User: The target is bacterial small ribosomal subunit protein bS20: MASSEEKRYQQSVKRHDRNQSVKSRLKTTIKKVIAATEAKDPAATETELRLAASELQKAGRKRILHPNTASRRVARLSRLVQKSKSAAVSA
The starting antibody Fv, numbered sequentially along each chain, is: VH: DVKLVESGGGLVKLGGSLKLSCAASGFTFKDYEMSWVRQTPEKRLELVATIYGPGSNTYHPDTMKGRFTISRDNAKNTLYLQMSSLKSEDTALYYCARGTEGIDYYLEYWGQGTTLTVSS VL: DVVMTQTPLSLPVSLGDPASISCRSSQSLEYSYDGYSLHWYLQKPGQSPKLLIYKASNRASGVPDKFSGSGSGTDFTLKISRVEAEDQGVYFCSQSWYDPTTFGGGTKLEIK

Predicted starting complex, target first:
Amino acid sequence: MASSEEKRYQQSVKRHDRNQSVKSRLKTTIKKVIAATEAKDPAATETELRLAASELQKAGRKRILHPNTASRRVARLSRLVQKSKSAAVSA
Amino acid sequence: DVKLVESGGGLVKLGGSLKLSCAASGFTFKDYEMSWVRQTPEKRLELVATIYGPGSNTYHPDTMKGRFTISRDNAKNTLYLQMSSLKSEDTALYYCARGTEGIDYYLEYWGQGTTLTVSS
Amino acid sequence: DVVMTQTPLSLPVSLGDPASISCRSSQSLEYSYDGYSLHWYLQKPGQSPKLLIYKASNRASGVPDKFSGSGSGTDFTLKISRVEAEDQGVYFCSQSWYDPTTFGGGTKLEIK
């Protein structure tokens, strides 16, 4: 029979696995924003930025990332996108 | 090229206040996140505060909240740190540092620092 | 806060010999979208810190290729293939994955 310590341990393992899955998806989503800016594709860049910001904000609300960390990363991605758009226009 | 010059340090009594300044040049100041980092007499480095480019978002570690306020004036290319309720453990060399343009945060350029001494 | 532990605290090295500095984090640093958020700084005597390695293994501009960084998770290493006099100073590691950014206690490298 499982003790209460064993039950807490098993639940912590399941929670850790779910959090790692979310963090892996965040990595992929952020990479897509960076790739779109490097490809100089404004429509893809705006789409990927919106998706990445949504995922980061969700991770912050669910405490998978500290909320300040999530907010800071959204701001940094937005700045990257804006600089990419400015460089393309001023050419 | 990139130049960061801190000023405003000095000797301050316990519970006092002081405002540090950092004059920036050689880059488009408003585009970069800026931080204050302090080096204690034991030579440990601690992040004090970070401010994002537009100036609307700031970050302070929990131990600094309520006592220290980071701000910037993008028109003057100047970063500030307002410190109040100073404690002896705030004695340190305070560096102005510029973050990267990238998505991850690391401190690419550091000033020479300005010294704060808090006396009883 | 994430504690960064460096070893050794003091590293005397003969001129021309290799050097290795260890940095260990109290929590696993997640592999981010473009590398680990683990950085190395060098503070030479009387100077402010300067960026040496960013994101575990990338050399900052102007840093010779005798400096290399590696590691993952909780364990990271800075290696210097041949130590010269100008490499003396205090080396700090830093993590920026978790808020707040935190620094290691430093490793003082000296020629001897």
């Amino acid at each position: 029979m499982a003790s209460s310590e064993e039950k807490r341990y098993q639940q912590s393992v399941k929670r850790h696995d779910r959090n790692q899955s979310v963090k892996s998806r965040l990595k992929t989503t952020i990479k897509k924003v960076i790739a779109a800016t490097e490809a100089k594709d404004p429509a893809a860049t705006e789409t990927e930025l919106r998706l990445a910001a949504s995922e980061l904000q969700k991770a912050g609300r669910k405490r998978i990332l500290h909320p300040n960390t999530a907010s800071r990363r959204v701001a940094r991605l937005s700045r990257l996108v804006q600089k990419s758009k400015s460089a393309a226009v001023s050419a | 090229d990139v130049k960061l010059v801190e000023s405003g340090g000095g000797l301050v009594k316990l519970g006092g206040s002081l405002k540090l300044s950092c004059a920036a040049s050689g880059f488009t100041f408003k585009d970069y996140e800026m931080s204050w980092v302090r080096q204690t007499p034991e030579k440990r480095l601690e992040l004090v505060a970070t401010i994002y480019g537009p100036g609307s978002n700031t970050y302070h570690p929990d131990t600094m909240k309520g006592r220290f306020t980071i701000s910037r004036d993008n028109a003057k290319n100047t970063l500030y740190l307002q410190m109040s309720s100073l404690k002896s453990e705030d004695t340190a060399l305070y560096y102005c540092a510029r973050g990267t343009e990238g998505i991850d945060y690391y401190l690419e350029y550091w000033g020479q620092g300005t010294t704060l001494t808090v006396s009883s | 806060d994430v504690v960064m532990t460096q070893t050794p605290l003091s590293l005397p090295v003969s001129l021309g010999d290799p050097a290795s500095i260890s940095c260990r984090s109290s929590q696993s640093l997640e592999y981010s979208y473009d590398g680990y958020s683990l950085h190395w700084y060098l503070q030479k005597p009387g100077q402010s810190p300067k960026l040496l390695i960013y994101k575990a293994s990338n050399r900052a501009s102007g840093v010779p290729d005798k400096f290399s960084g590696s590691g993952s998770g909780t364990d990271f290493t800075l290696k210097i293939s041949r130590v010269e006099a100008e490499d003396q100073g205090v080396y700090f590691c830093s993590q920026s994955w978790y808020d707040p950014t935190t620094f290691g206690g430093g490793t003082k490298l000296e020629i001897k």

Expert: Every structure and outcome here is a computed prediction, not a measurement.

User: Does the variant with heavy-chain E33Y and G102Y gain or lose affinity compared with the start?

Expert: It is predicted to lose affinity, so the start remains the incumbent. Tyrosines replace an acid in CDR-H1 and a flexible glycine in CDR-H3, but neither design is placed reliably on the target, so contacts cannot explain the loss.

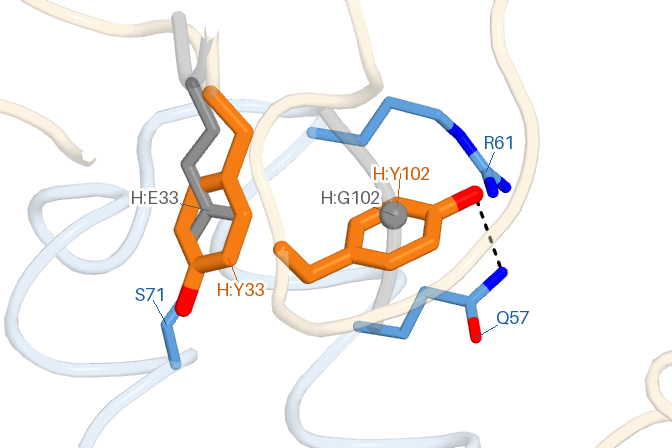
Heavy-chain E33Y and G102Y near target Q57, R61 and S71, with the old binder overlaid on the new pose, old side chains gray, new ones orange and target residues blue. Throughout, dashed lines are the polar contacts of just the one model drawn; the discussion ignores those that don't recur across predictions.

User: What do heavy-chain Y59R and G102F mean for target engagement?

Expert: Weaker engagement is predicted. CDR-H2 gains a positive charge and CDR-H3 an aromatic ring, with no trustworthy contacts before or after.

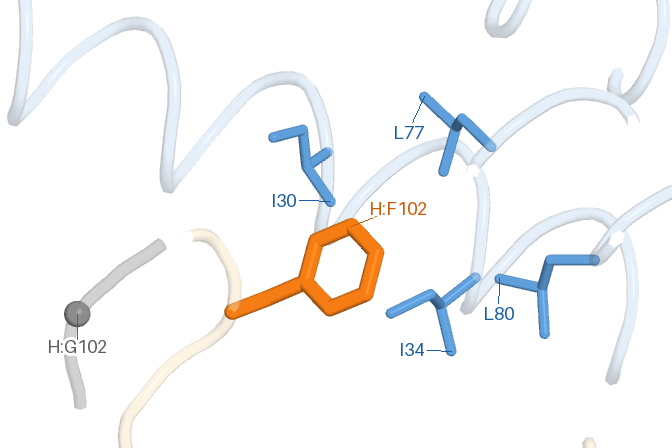
Heavy-chain G102F with target I30, I34, L77 and L80, the old binder overlaid.

User: How do heavy-chain D104W and Y105E alter the interaction?

Expert: The modelled interaction is diminished. This step reverses the order of an acid and an aromatic in CDR-H3, and the binding mode stays unresolved.

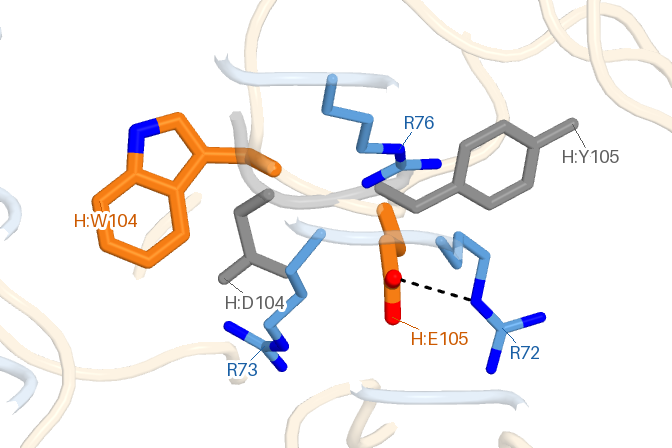
Heavy-chain D104W and Y105E with target R72, R73 and R76.

User: Would the antibody bind better or worse after heavy-chain D31S and light-chain S32N?

Expert: Worse, according to the prediction. CDR-H1 loses an acid, which might matter against so basic a target, but there is no dependable structure to confirm that.

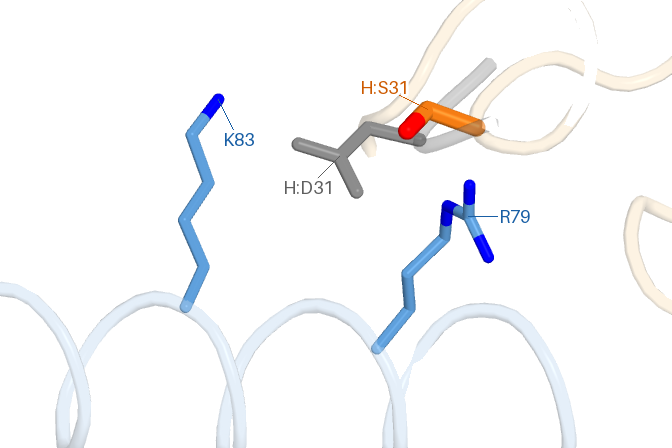
Heavy-chain D31S with target R79 and K83.

User: Any binding penalty from heavy-chain E33D and E101D?

Expert: Yes, a predicted penalty. These acids in CDR-H1 and CDR-H3 keep their charge but shorten their reach; their partners are uncertain.

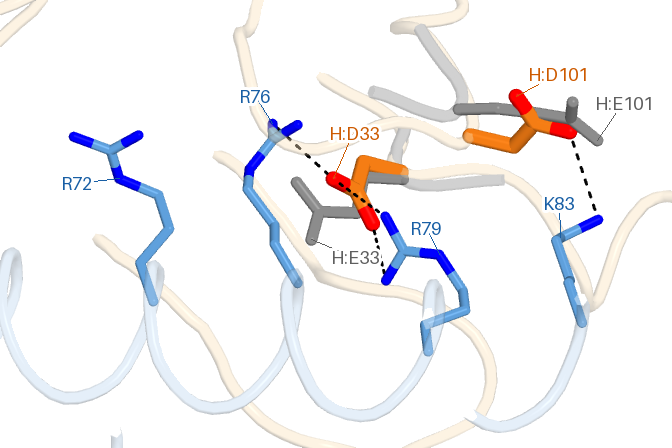
Heavy-chain E33D and E101D with target R72, R76, R79 and K83.

User: Does affinity rise or fall with heavy-chain Y105E plus light-chain E30Y and S32R?

Expert: Predicted affinity falls. CDR-H3 trades a ring for an acid while CDR-L1 becomes more positive. The placement is too doubtful to single out a cause.

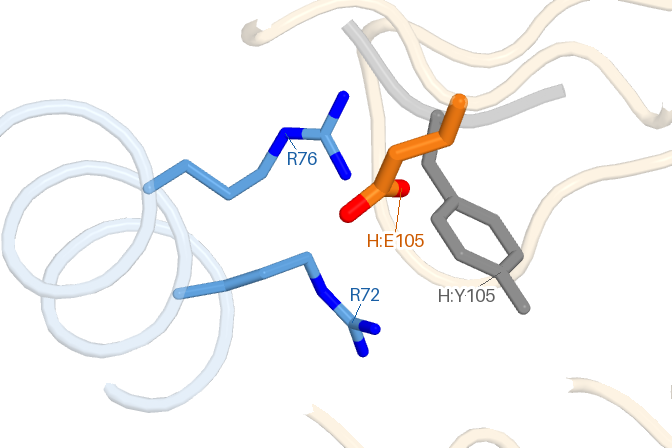
Heavy-chain Y105E with target R72 and R76.

User: Predict the consequence of heavy-chain D31N and Y52S with light-chain E30P.

Expert: Weaker engagement is expected. CDR-H1 and CDR-L1 each give up an acid, and CDR-H2 an aromatic ring, again without a credible interface to interpret.

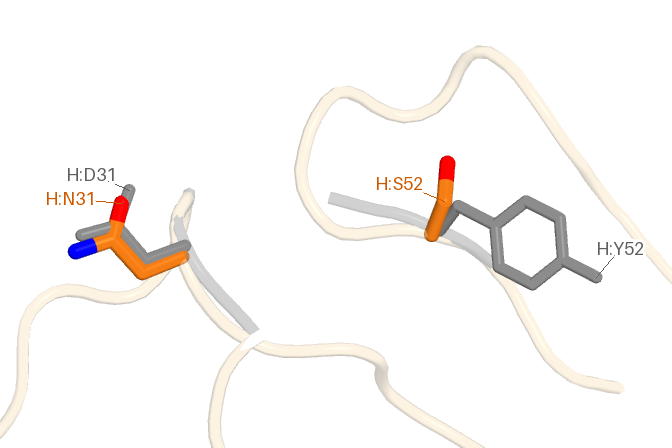
Heavy-chain D31N and Y52S, the old binder overlaid, with no target residue near enough to draw.

User: What happens to the interaction with heavy-chain E33Q, I103M and Y105E?

Expert: It is diminished in the prediction, and the docking remains unsettled. Heavy-chain Y105E recurs in losing steps, but always with other substitutions, so it cannot take the blame alone.

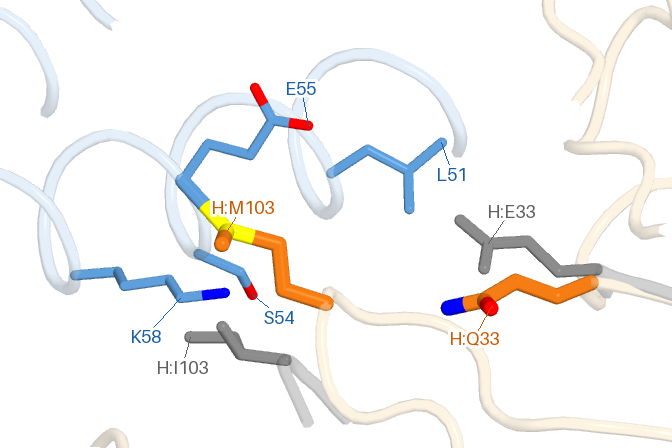
Heavy-chain E33Q and I103M with target L51, S54, E55 and K58, the old binder overlaid.

User: Better or worse binding after light-chain Y33T and S96G?

Expert: Far better, as predicted binding goes, and this becomes the incumbent. The antibody now has a well-defined position: light-chain T33 in CDR-L1 rests against target K31, and light-chain G96 in CDR-L3 grazes target R76. Both residues are smaller than before, which may let the loops fit against the target's helices, though their effects cannot be separated.

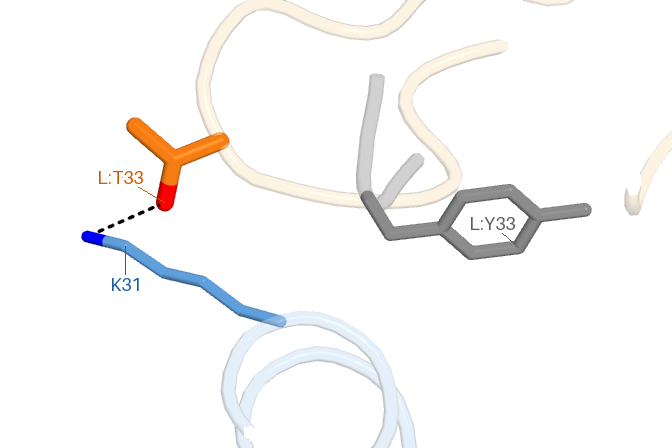
Light-chain Y33T with target K31, the old binder overlaid.

User: Is there a penalty for heavy-chain G53Y and N57R?

Expert: None; it's a predicted bonus, and both CDR-H2 substitutions carry forward. Heavy-chain G53 has no lasting contact, whereas the tyrosine lies against target R79, plausibly because a ring suits arginine's flat surface. Heavy-chain N57 only brushes target S71 and R72, while the longer arginine hydrogen-bonds to that serine. Light-chain T33 also gains a backbone-to-backbone hydrogen bond with target K27.

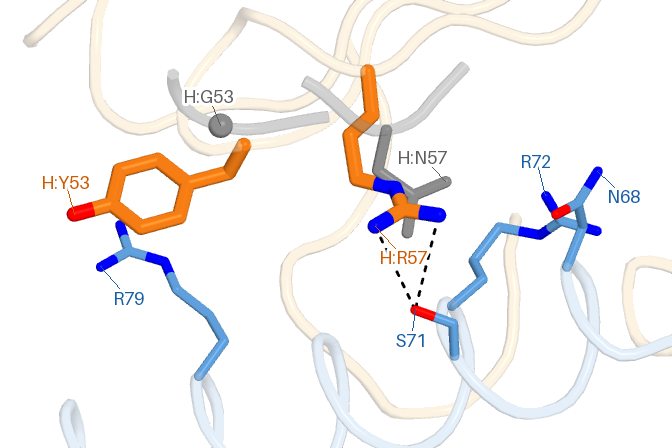
Heavy-chain G53Y and N57R with target N68, S71, R72 and R79.

User: Is affinity gained or lost with heavy-chain D31R, R57N and Y105L?

Expert: Computed affinity is lost, so the incumbent stays. Heavy-chain D31 has a backbone hydrogen bond with target R79; its replacement sits against that arginine, probably bringing repulsion. Reverting heavy-chain R57 gives up the hydrogen bond to target S71, and heavy-chain L105 scarcely reaches target R76, where the tyrosine packs. The backbone bond between light-chain T33 and target K27 goes too.

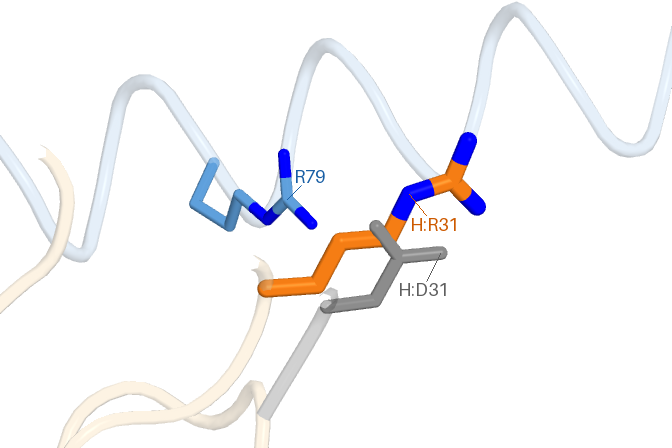
Heavy-chain D31R with target R79.

User: What follows for engagement from heavy-chain Y52T with light-chain T33P and D34G?

Expert: The prediction is weaker engagement. Heavy-chain Y52 both leans on target R72 and hydrogen-bonds to it; the shorter threonine does neither. Light-chain P33 lies against target K27 and K31 but loses threonine's backbone hydrogen bonds to them, perhaps because proline lacks an amide hydrogen and constrains the loop. Light-chain D34G removes a faint contact with target K31. Heavy-chain E33 and Y59 pick up a salt bridge and packing, respectively, with target R72, apparently too little to compensate.

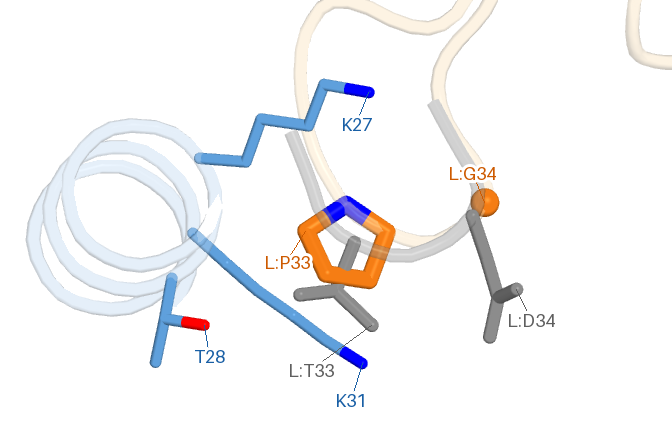
Light-chain T33P and D34G with target K27, T28 and K31.

User: How does heavy-chain Y53S, with light-chain Y31I and D99E, change the interaction?

Expert: The predicted interaction is greatly diminished. Heavy-chain S53 only skims target R79, where the ring packs, and light-chain Y31I loses glancing contacts with target K27, I30 and I34. Light-chain E99 keeps the salt bridge to target R72 and adds contacts with target N68 and T69, while CDR-H3 gains backbone hydrogen bonds to target R76. However, heavy-chain E101 loses its salt bridge to target R79, and light-chain T33 its backbone bond to target K27. The looser hold on those residues may outweigh the additions.

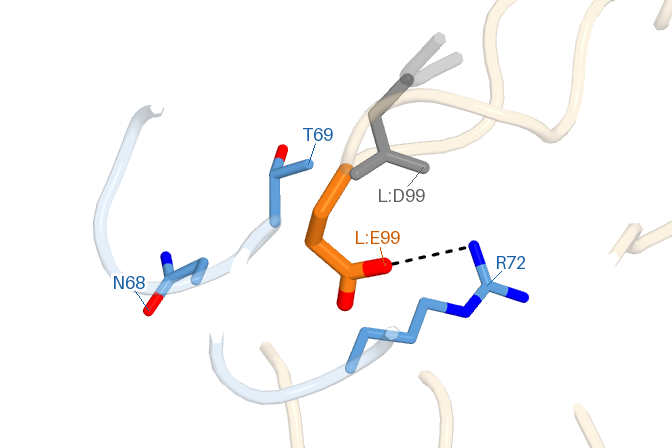
Light-chain D99E with target N68, T69 and R72.

User: Would binding be better or worse with heavy-chain Y53R and R57V plus light-chain S32R?

Expert: Far worse, by prediction. Heavy-chain R53 still lies against target R79, but now pairs like charges. Heavy-chain V57 lacks the hydrogen bond to target S71. Light-chain S32 nestles against target I30 and K31, whereas the bulky arginine reaches target I34 and forms a salt bridge with target E38. That may displace CDR-L1, since light-chain T33 loses its backbone bond to target K27.

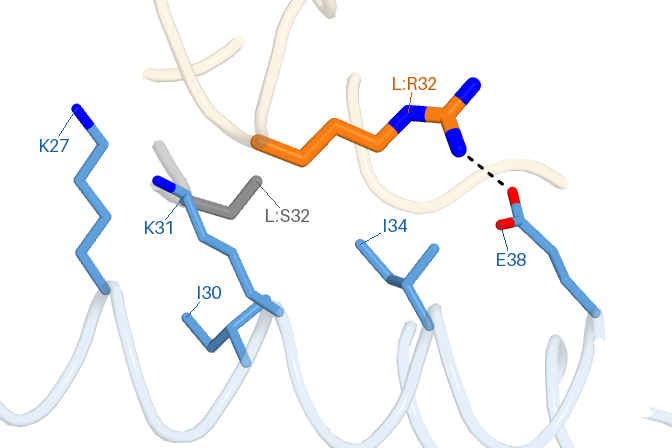
Light-chain S32R with target K27, I30, K31, I34 and E38.

User: Any penalty from heavy-chain E101D with light-chain S32A and G35I?

Expert: None; predicted binding improves, giving a new incumbent. Light-chain A32 preserves serine's fit against target I30 and K31, and light-chain I35 meets target I34, where glycine has no stable contact. Heavy-chain D101 keeps the salt bridge to target K83 but drops the one to target R79, while heavy-chain I103 gains packing against target L80. Added hydrophobic contact is a plausible reason, though no substitution is isolated. Heavy-chain E101D also appears in an earlier losing step, so it may simply be tolerated here.

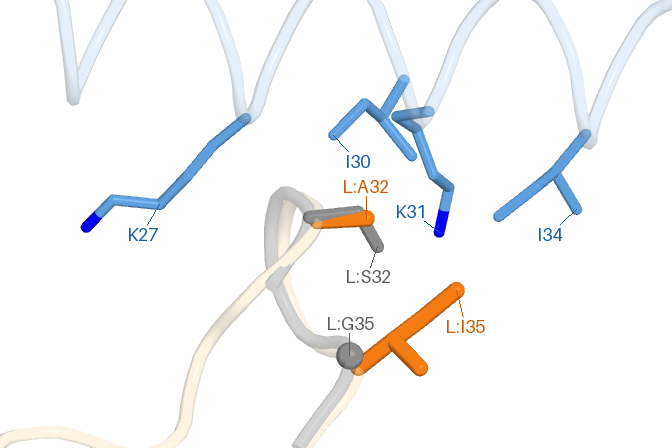
Light-chain S32A and G35I with target K27, I30, K31 and I34.

User: Does the heavy-chain E33D and L107F variant gain or lose affinity?

Expert: Neither; predicted affinity is roughly conserved, and the incumbent stays. Heavy-chain E33D moves a salt bridge from target R76 to R79, and heavy-chain position 107 has no persistent contact either way. Heavy-chain Y52 shifts from target R72 to R79, and heavy-chain D31 gains a backbone hydrogen bond to target K83. Against that, heavy-chain R57 nears the like charge of target R79, light-chain T33 loses its packing with target K31, and light-chain W97 its backbone bond to target R73. The changes seem to cancel.

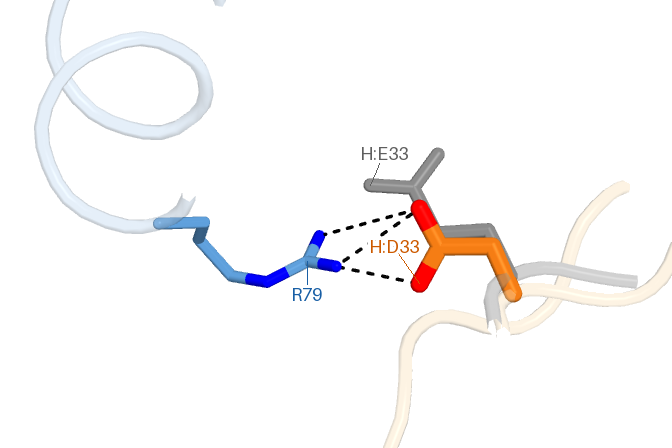
Heavy-chain E33D with target R79, the old binder overlaid.

User: Which design is best overall?

Expert: The one carrying heavy-chain G53Y, N57R and E101D with light-chain S32A, Y33T, G35I and S96G. It has a confidently modelled interface and is predicted to bind far better than the start. Its sequence is: VH: DVKLVESGGGLVKLGGSLKLSCAASGFTFKDYEMSWVRQTPEKRLELVATIYYPGSRTYHPDTMKGRFTISRDNAKNTLYLQMSSLKSEDTALYYCARGTDGIDYYLEYWGQGTTLTVSS VL: DVVMTQTPLSLPVSLGDPASISCRSSQSLEYATDIYSLHWYLQKPGQSPKLLIYKASNRASGVPDKFSGSGSGTDFTLKISRVEAEDQGVYFCSQGWYDPTTFGGGTKLEIK

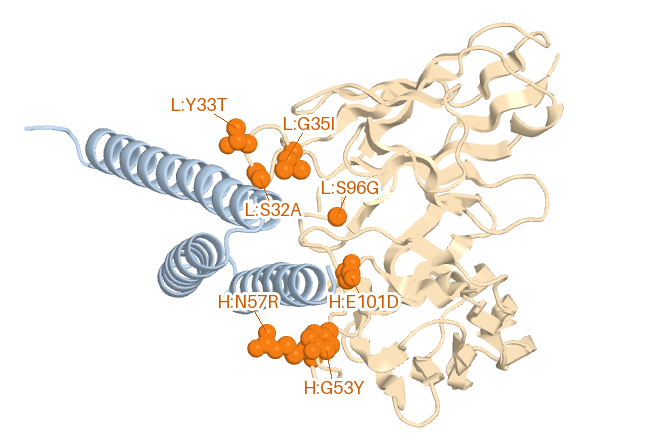
The whole final complex, target pale blue and binder pale orange, with side chains that differ from the start as orange spheres.

User: What does this target want from a binder?

Expert: The predictions favor acids and aromatic rings against its basic helices. Salt bridges join heavy-chain E33 and D101 to target R76 and K83, and light-chain E30 and D99 to target K27 and R72, respectively. Heavy-chain Y52, Y53 and Y105 cover target R72, R79 and R76, while light-chain W97 lies against target I30 and R73.

They also favor aliphatic side chains on the hydrophobic patch: heavy-chain I103 against target I34, L77 and L80, and light-chain I35 against target I34. Near target I30 and K31, compact residues such as light-chain A32 and T33 appear to fit best.

They suggest avoiding arginine at heavy-chain 31 or 53 beside target R79, bulk at light-chain 32, proline at light-chain 33, and loss of the contacting heavy-chain tyrosines. Every step combines substitutions, so each of these preferences is an inference.